Designing a minibinder against a bacterial gamma-glutamylcyclotransferase AIG2-like domain-containing protein

Target sequence: MLRPRPLFAYGTLQPGLAPAAIAALAARLRSAGEGRVRGVLYDLGPYPGVVLDPEAETWVFGTVLAVPDDSLLGELDRYEGPEFHRTETEALLTSGARLRCWIYEFRGNLRGAKIVVSGKWDGPLL

Starting binder: SVYTDEDHREWERIRIDGNALKGLIAKAEANGGEGLEEAEAKWERFMERVERFKEAMAEKRRRAAQ

Predicted complex (target, then binder):
Amino acid sequence: MLRPRPLFAYGTLQPGLAPAAIAALAARLRSAGEGRVRGVLYDLGPYPGVVLDPEAETWVFGTVLAVPDDSLLGELDRYEGPEFHRTETEALLTSGARLRCWIYEFRGNLRGAKIVVSGKWDGPLL
Amino acid sequence: SVYTDEDHREWERIRIDGNALKGLIAKAEANGGEGLEEAEAKWERFMERVERFKEAMAEKRRRAAQ
Repeated sequence: MLRPRPLFAYGTLQPGLAPAAIAALAARLRSAGEGRVRGVLYDLGPYPGVVLDPEAETWVFGTVLAVPDDSLLGELDRYEGPEFHRTETEALLTSGARLRCWIYEFRGNLRGAKIVVSGKWDGPLL
Repeated sequence: SVYTDEDHREWERIRIDGNALKGLIAKAEANGGEGLEEAEAKWERFMERVERFKEAMAEKRRRAAQ
């Protein structure tokens, strides 16, 4: 069986940043490297959201996570909710490799959210 | 660390509450918008709480850098 496509995590699913409520789900996602995607990162309050833009001069940094099976993606879809859409993106790994990943892109109302200029979300307890 | 155990617990409570409100909004949207205005008003108040927490944590970091 081919392994599911990996997930690029830039927010609460990154190692060490998951809320307790999904810790068991998050523990099934093993880190497989660091990388970046083209887009704009927004601070949405308790979590961030990315809007992908291949023309952006900015990068969003994150962690590539191995996904053990497709059922996990269904659970992640439910956790992320309807404002996030699971889509495909090309991540540029720190190794220099390019990898097609799933990503949860924010498709909801930004409500005046501020841009995270660094492209890296660490939460409020850095 | 400049953060207390209570800071960590409050952040966790915020994340739990945010996820619940996100679910409430999603449910209202799926249900033809019934209750959506009330849910969005709750989100607005919740965001004020989040911003207060973030500012408090930022202040702790600034003081530690002095």

Every structure and every change in binding described here is a computed prediction, and none has been measured.

1. What happens when the starting binder takes G18K in its first helix and M47I in its second? Predicted affinity falls sharply. In the starting design, G18 has no lasting contact with the target, while M47 rests against target L44 and G45. The variant cannot be placed on the target with confidence, so there are no new contacts to explain the fall or to tie it to either substitution.

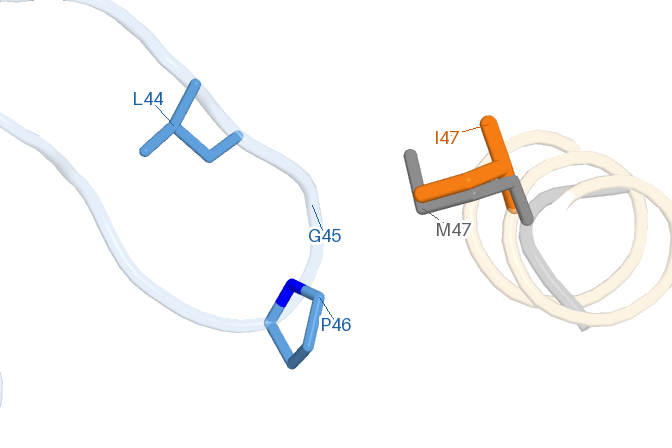
M47I near target L44, G45 and P46, with the variant laid onto the earlier pose; the old side chain is gray, the new one orange and the target's residues blue. Each close-up shows one of several predicted models, with close polar atoms joined by dashes; the description keeps to bonds found in a majority of the models.

2. And if M47I is paired with R15F, in the first helix? This variant is expected to be a much stronger binder. R15 touched target P19 and hydrogen-bonded to the L17 backbone, whereas F15 lies against target T12, P19, A21, I22 and Y79. An aromatic ring plausibly suits this largely nonpolar patch better than a charged group does. I47 only grazes the target, which makes F15 the likelier source of the gain, though it is not tested alone. Both substitutions are carried forward.

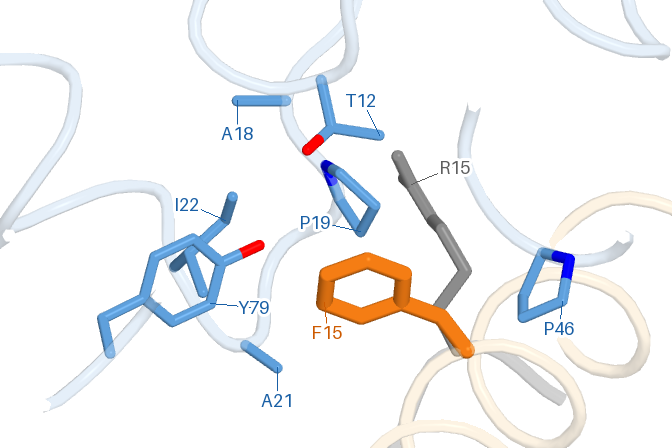
R15F among target T12, P19, A21, I22 and Y79.

3. How do K54R and E55D, two charge-preserving substitutions in the second helix, affect the best design so far? They are predicted to weaken binding greatly and are not kept. K54 formed a salt bridge with target D43 and a hydrogen bond to the G45 backbone. R54 instead lies along target L44 and G45 and bonds to the R111 backbone, while position 55 has no stable contact either way. This exchange of contacts does not clearly account for so large a loss.

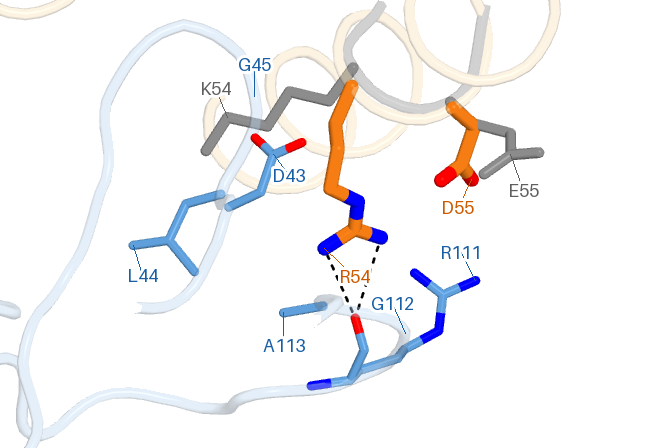
K54R and E55D with target D43, L44, G45 and R111, the old binder laid onto the new pose.

4. What about E12N, F15K and I16A in the first helix, with E40V in the second? The set is expected to hurt badly, and no reliable pose emerges. Binder E12, F15 and I16 together covered target P19, A20 and A21, and E40 paired with target R111. Losing the ring, some nonpolar surface and a salt bridge at once could be too much, but their shares cannot be separated.

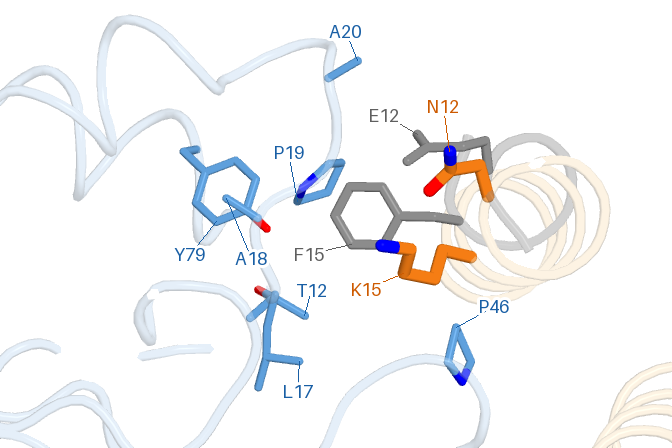
F15K and E12N near target T12, P19, A20 and Y79.

5. Does K54R fare differently alongside K22S, in the first helix? Predicted affinity again drops steeply. This time R54 keeps the lysine's bonds to target D43 and G45. Binder K22, however, used to reach target Y47 and the E80 backbone, and the short serine only hydrogen-bonds to target E83. Leaving Y47 and E80 without a lysine may be part of the cost.

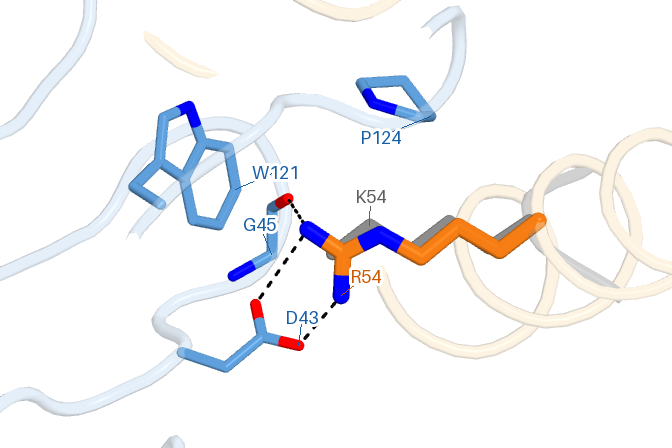
K54R beside target D43 and G45.

6. What follows from combining F15Q, E40K, F46H and K54R? The result is expected to be a far weaker binder, and its pose is uncertain. Two phenylalanines become more polar: F15 on its broad patch, and F46, which sat on target P46. E40K also puts a positive charge where a glutamate paired with target R111. Any of these could contribute.

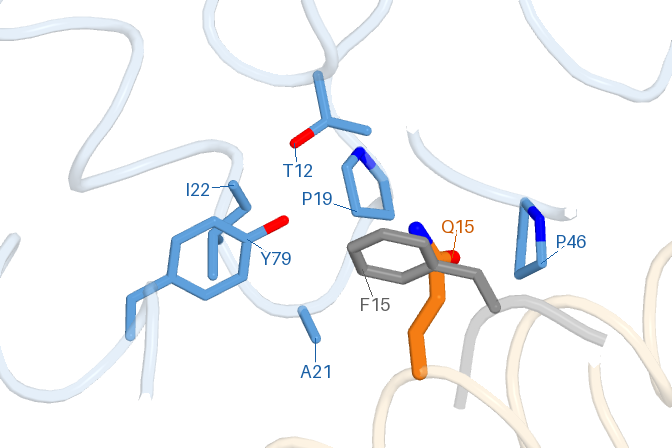
F15Q near target T12, P19, A21, I22 and Y79.

7. How does the binder respond to E12D, E29G, F46Y and R61E? Predicted affinity falls a long way, and the model finds no convincing placement. Binder E12 bonded to the backbone of target A20, which a shorter aspartate may not reach. R61 donated a hydrogen bond to the target's P124 backbone, something glutamate cannot normally do. E29G removes a negative charge near target E83, but glycine tends to loosen a helix, and F46Y adds a hydroxyl to a ring that lay on target P46.

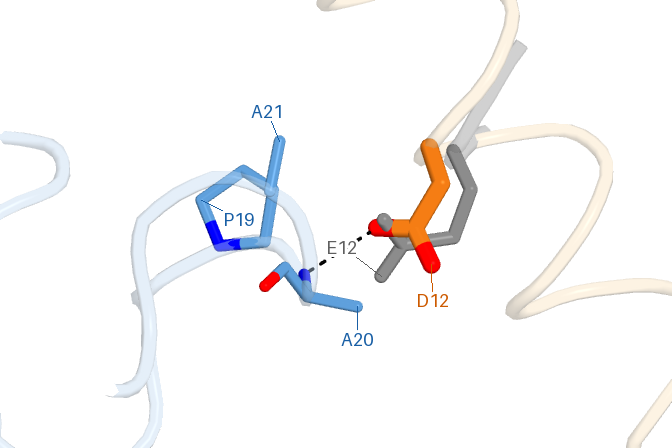
E12D next to target P19, A20 and A21.

8. What do G18D and A26R, both in the first helix, do? They are predicted to weaken binding substantially. D18 presses on target P46 and Y47 and hydrogen-bonds to Y47, where glycine hardly touched. R26 trades alanine's contact with target P82 for a salt bridge to E83. Meanwhile, binder F15 loses target T12 and binder I16 loses target A21. The new polar contacts may not repay the cost of taking charged groups out of water and disturbing the neighboring packing.

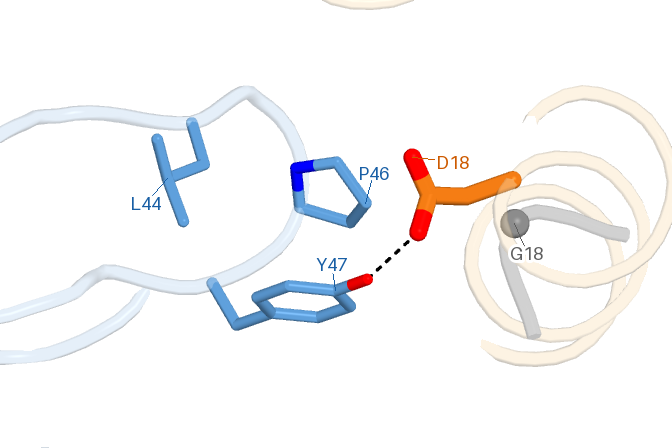
G18D beside target L44, P46 and Y47.

9. Suppose the substitutions are D7M, E12G, K54Y and M57F: what then? They are expected to hurt severely, leaving no trustworthy pose. Glycine removes the E12 side chain from target P19 and A20, and tyrosine cannot reproduce the salt bridge between K54 and target D43. Binder D7 grazed target L125 and M57 rested on it. Making those two greasier or bulkier does not rescue the set.

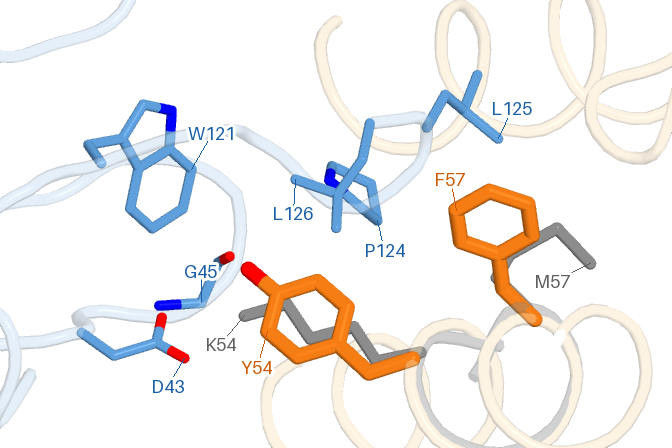
K54Y and M57F near target D43, G45, P124 and L125, with the variant laid onto the earlier pose.

10. Where do E12R, F15Q, I47M and E55K lead? Predicted affinity drops heavily. Binder R12 loses the glutamate's hold on target P19 and A20, and Q15 retains only P19 from the phenylalanine's patch. M47 settles back on target L44 and G45, while K55 makes no lasting contact. The salt bridge from binder E40 to target R111 also disappears. The thinner coverage around target P19 is a likely cause.

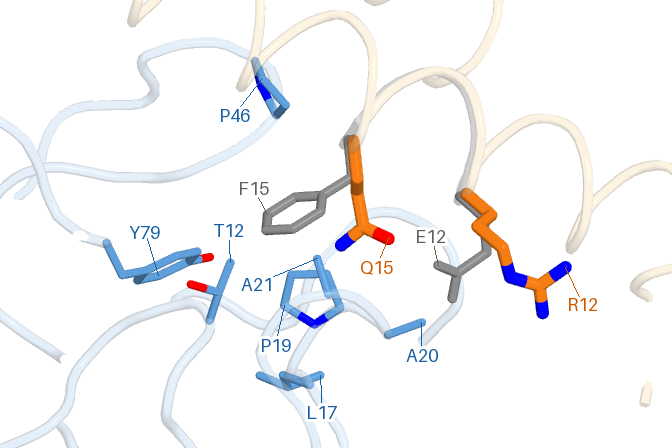
F15Q and E12R near target T12, P19, A20, A21 and Y79.

11. What is the effect of D7F and I16V in the first helix? This variant is expected to be a much weaker binder, with no dependable pose. D7 only brushed target L125, and I16 touched target A21. Those modest contacts do not explain the size of the loss, and the best design so far stands.

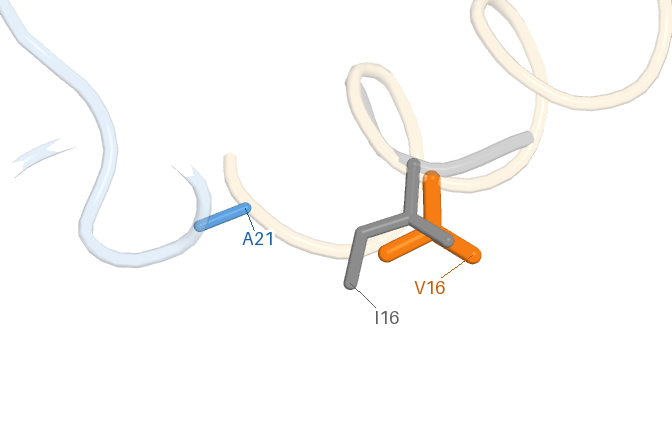
I16V near target A21, with the variant laid onto the earlier pose.

12. What happens when two glutamates are trimmed, as E12A and E40A? The pair is predicted to weaken binding markedly. Neither alanine stays in touch with the target. Gone are the packing on target P19 and A20, the hydrogen bond to the A20 backbone and the salt bridge with target R111. At least one of these glutamates therefore seems useful in this pose.

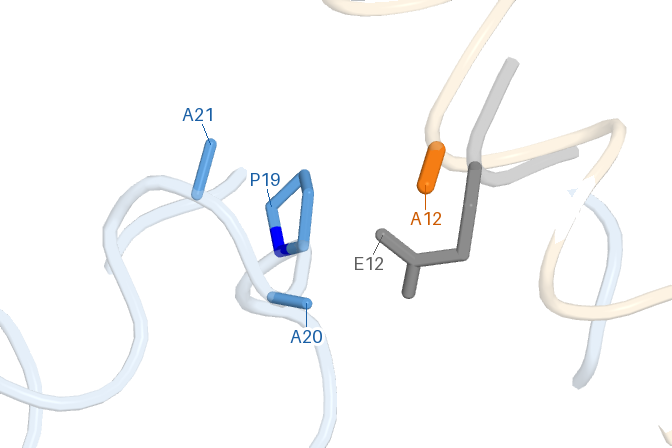
E12A beside target P19, A20 and A21.

13. How do G18K, N19L, K22S and K54R work together? Predicted affinity rises, and all four are carried forward. The binder shifts on the target. K18 lies on target Y47 and bonds to the backbones of Y79 and E80, much as K22 once reached Y47 and E80. L19 packs against target A21, I22 and Y79, where asparagine made only glancing contacts, and F15 gives up A21 and I22. S22 bonds to the target's R78 backbone. R54 leaves target D43 to lie along L44, G45 and A113 and bond to the R111 backbone. Since K22S with K54R lost in variant 5, adding K18 and L19 as a pair makes the difference, perhaps by replacing the lost lysine and extending the nonpolar contact.

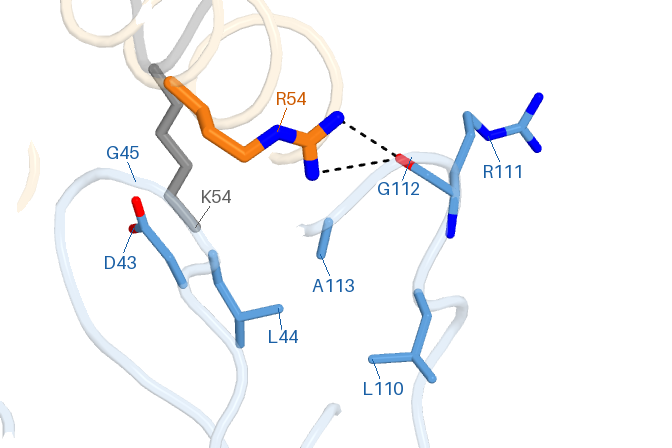
K54R with target D43, L44, G45, R111 and A113, the old binder laid onto the new pose.

14. What do Y3F, in the opening loop, and W11L, in the first helix, do to the best design so far? Predicted affinity is essentially unchanged, and neither is kept. F3 adds target L126 to the tyrosine's contact with L125. L11 retains target P46 and P124 and gains L126, but gives up P19, L125 and the tryptophan's hydrogen bond to the P46 backbone. Binder E12 also loses its bond to target A20. New packing around target L126 may offset these losses.

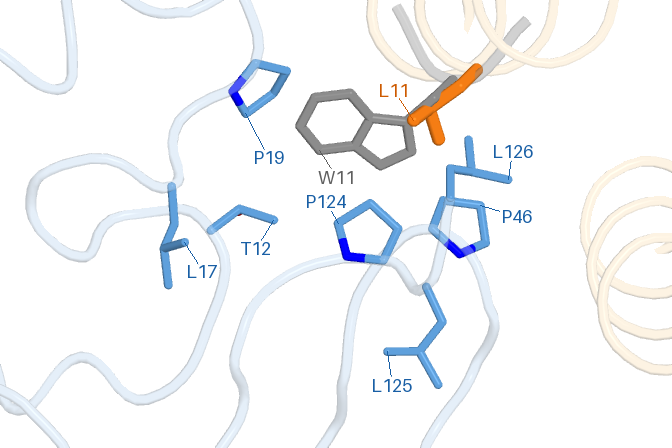
W11L among target P19, P46, P124, L125 and L126.

15. And what of H8Q, W11F, K18G and I47M? Together they are expected to hurt considerably, and the pose moves. Q8 scarcely reaches target L125, on which histidine rested, and F11 loses target P46. G18 bonds to target Y47 through its own backbone but cannot replace the lysine's bonds to Y79 and E80. M47 touches target G45 instead of E83, and binder W43 leaves target P82 and E83. The arrangement gained in variant 13 appears partly undone, possibly through the loss of K18.

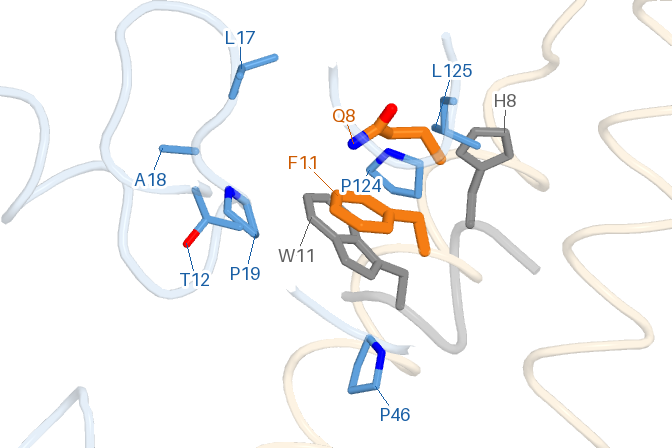
W11F and H8Q near target P19, P46, P124 and L125.

16. How does a variant with Y3H, E12Q, L19Y and E51A compare? It is expected to be a weaker binder. H3 still touches target L125, and Q12 keeps the bond to the A20 backbone with less packing. Y19 lies on target R78 and Y79, abandoning the leucine's contacts with A21 and I22. A51, in the second helix, cannot form the glutamate's salt bridge with target R111. These last two losses are plausible causes.

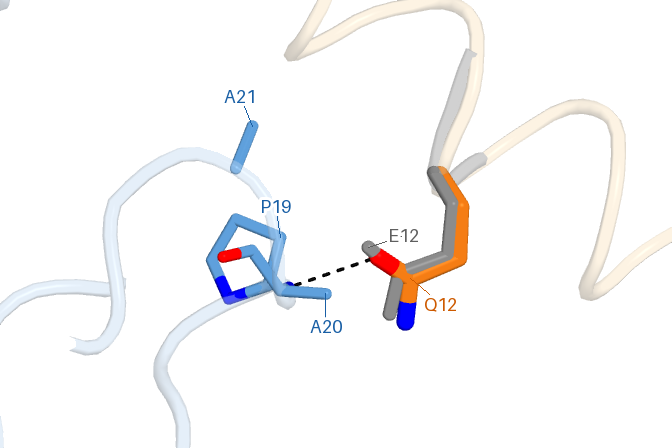
E12Q next to target P19, A20 and A21.

17. What comes of Y3F, F15Q, L19E and I47M? Predicted affinity falls. F3 again reaches target L126, and M47 adds target R111 to its contact with E83, though binder E51 loses its salt bridge to R111. Q15 keeps only target P19, and E19 merely skims target I22, R78 and Y79. Polar side chains probably cover this patch less well than phenylalanine and leucine.

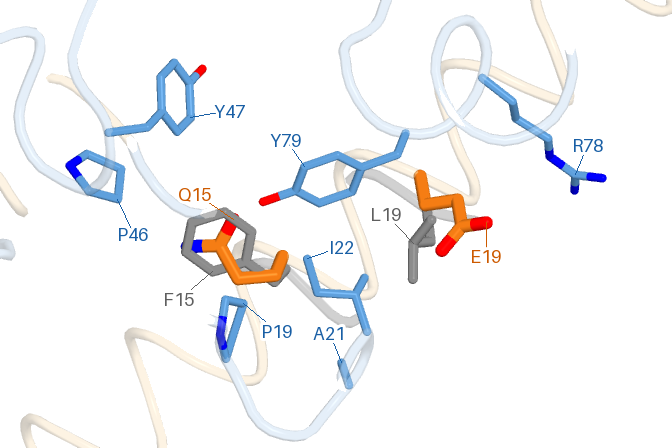
F15Q and L19E near target P19, A21, I22, Y47 and Y79.

The best design overall is variant 13, which carries R15F, G18K, N19L, K22S, M47I and K54R. It has a confidently modelled interface and is expected to bind far more strongly than the starting design.

Final binder: SVYTDEDHREWERIFIDKLALSGLIAKAEANGGEGLEEAEAKWERFIERVERFREAMAEKRRRAAQ

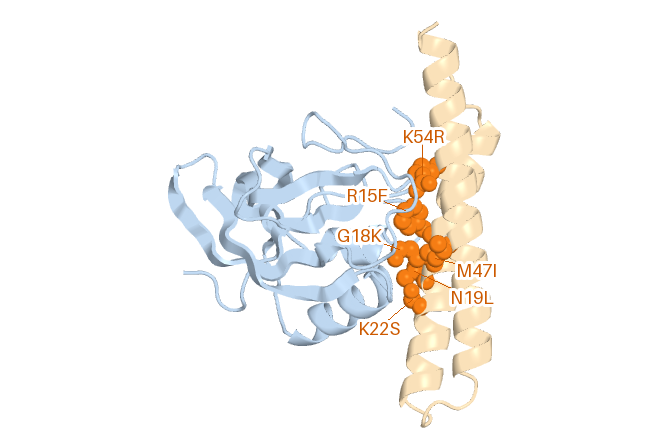
The whole final complex, with the target in pale blue, the binder in pale orange and the side chains that differ from the start as orange spheres.

What does this target want from a binder? Above all, the predictions favor nonpolar side chains over target P19, A21, I22, P46, Y47 and Y79, supplied here by binder F15 and L19. They also favor side chains that reach the target's exposed backbone: binder E12 to A20, K18 to Y79 and E80, and R54 to R111, with E51 adding a salt bridge to R111. K18, S22 and R54 gain only in combination with L19, so they are best treated as a set. Near target P124 to L126 there appears to be more latitude, since F3 with L11 serves about as well as Y3 with W11.

The predictions disfavor polar or charged residues at binder position 15, glutamate or tyrosine at 19, and replacing E12, although each was tried only alongside other substitutions. They also give no reason to add hydrogen bonds or salt bridges at the expense of existing packing.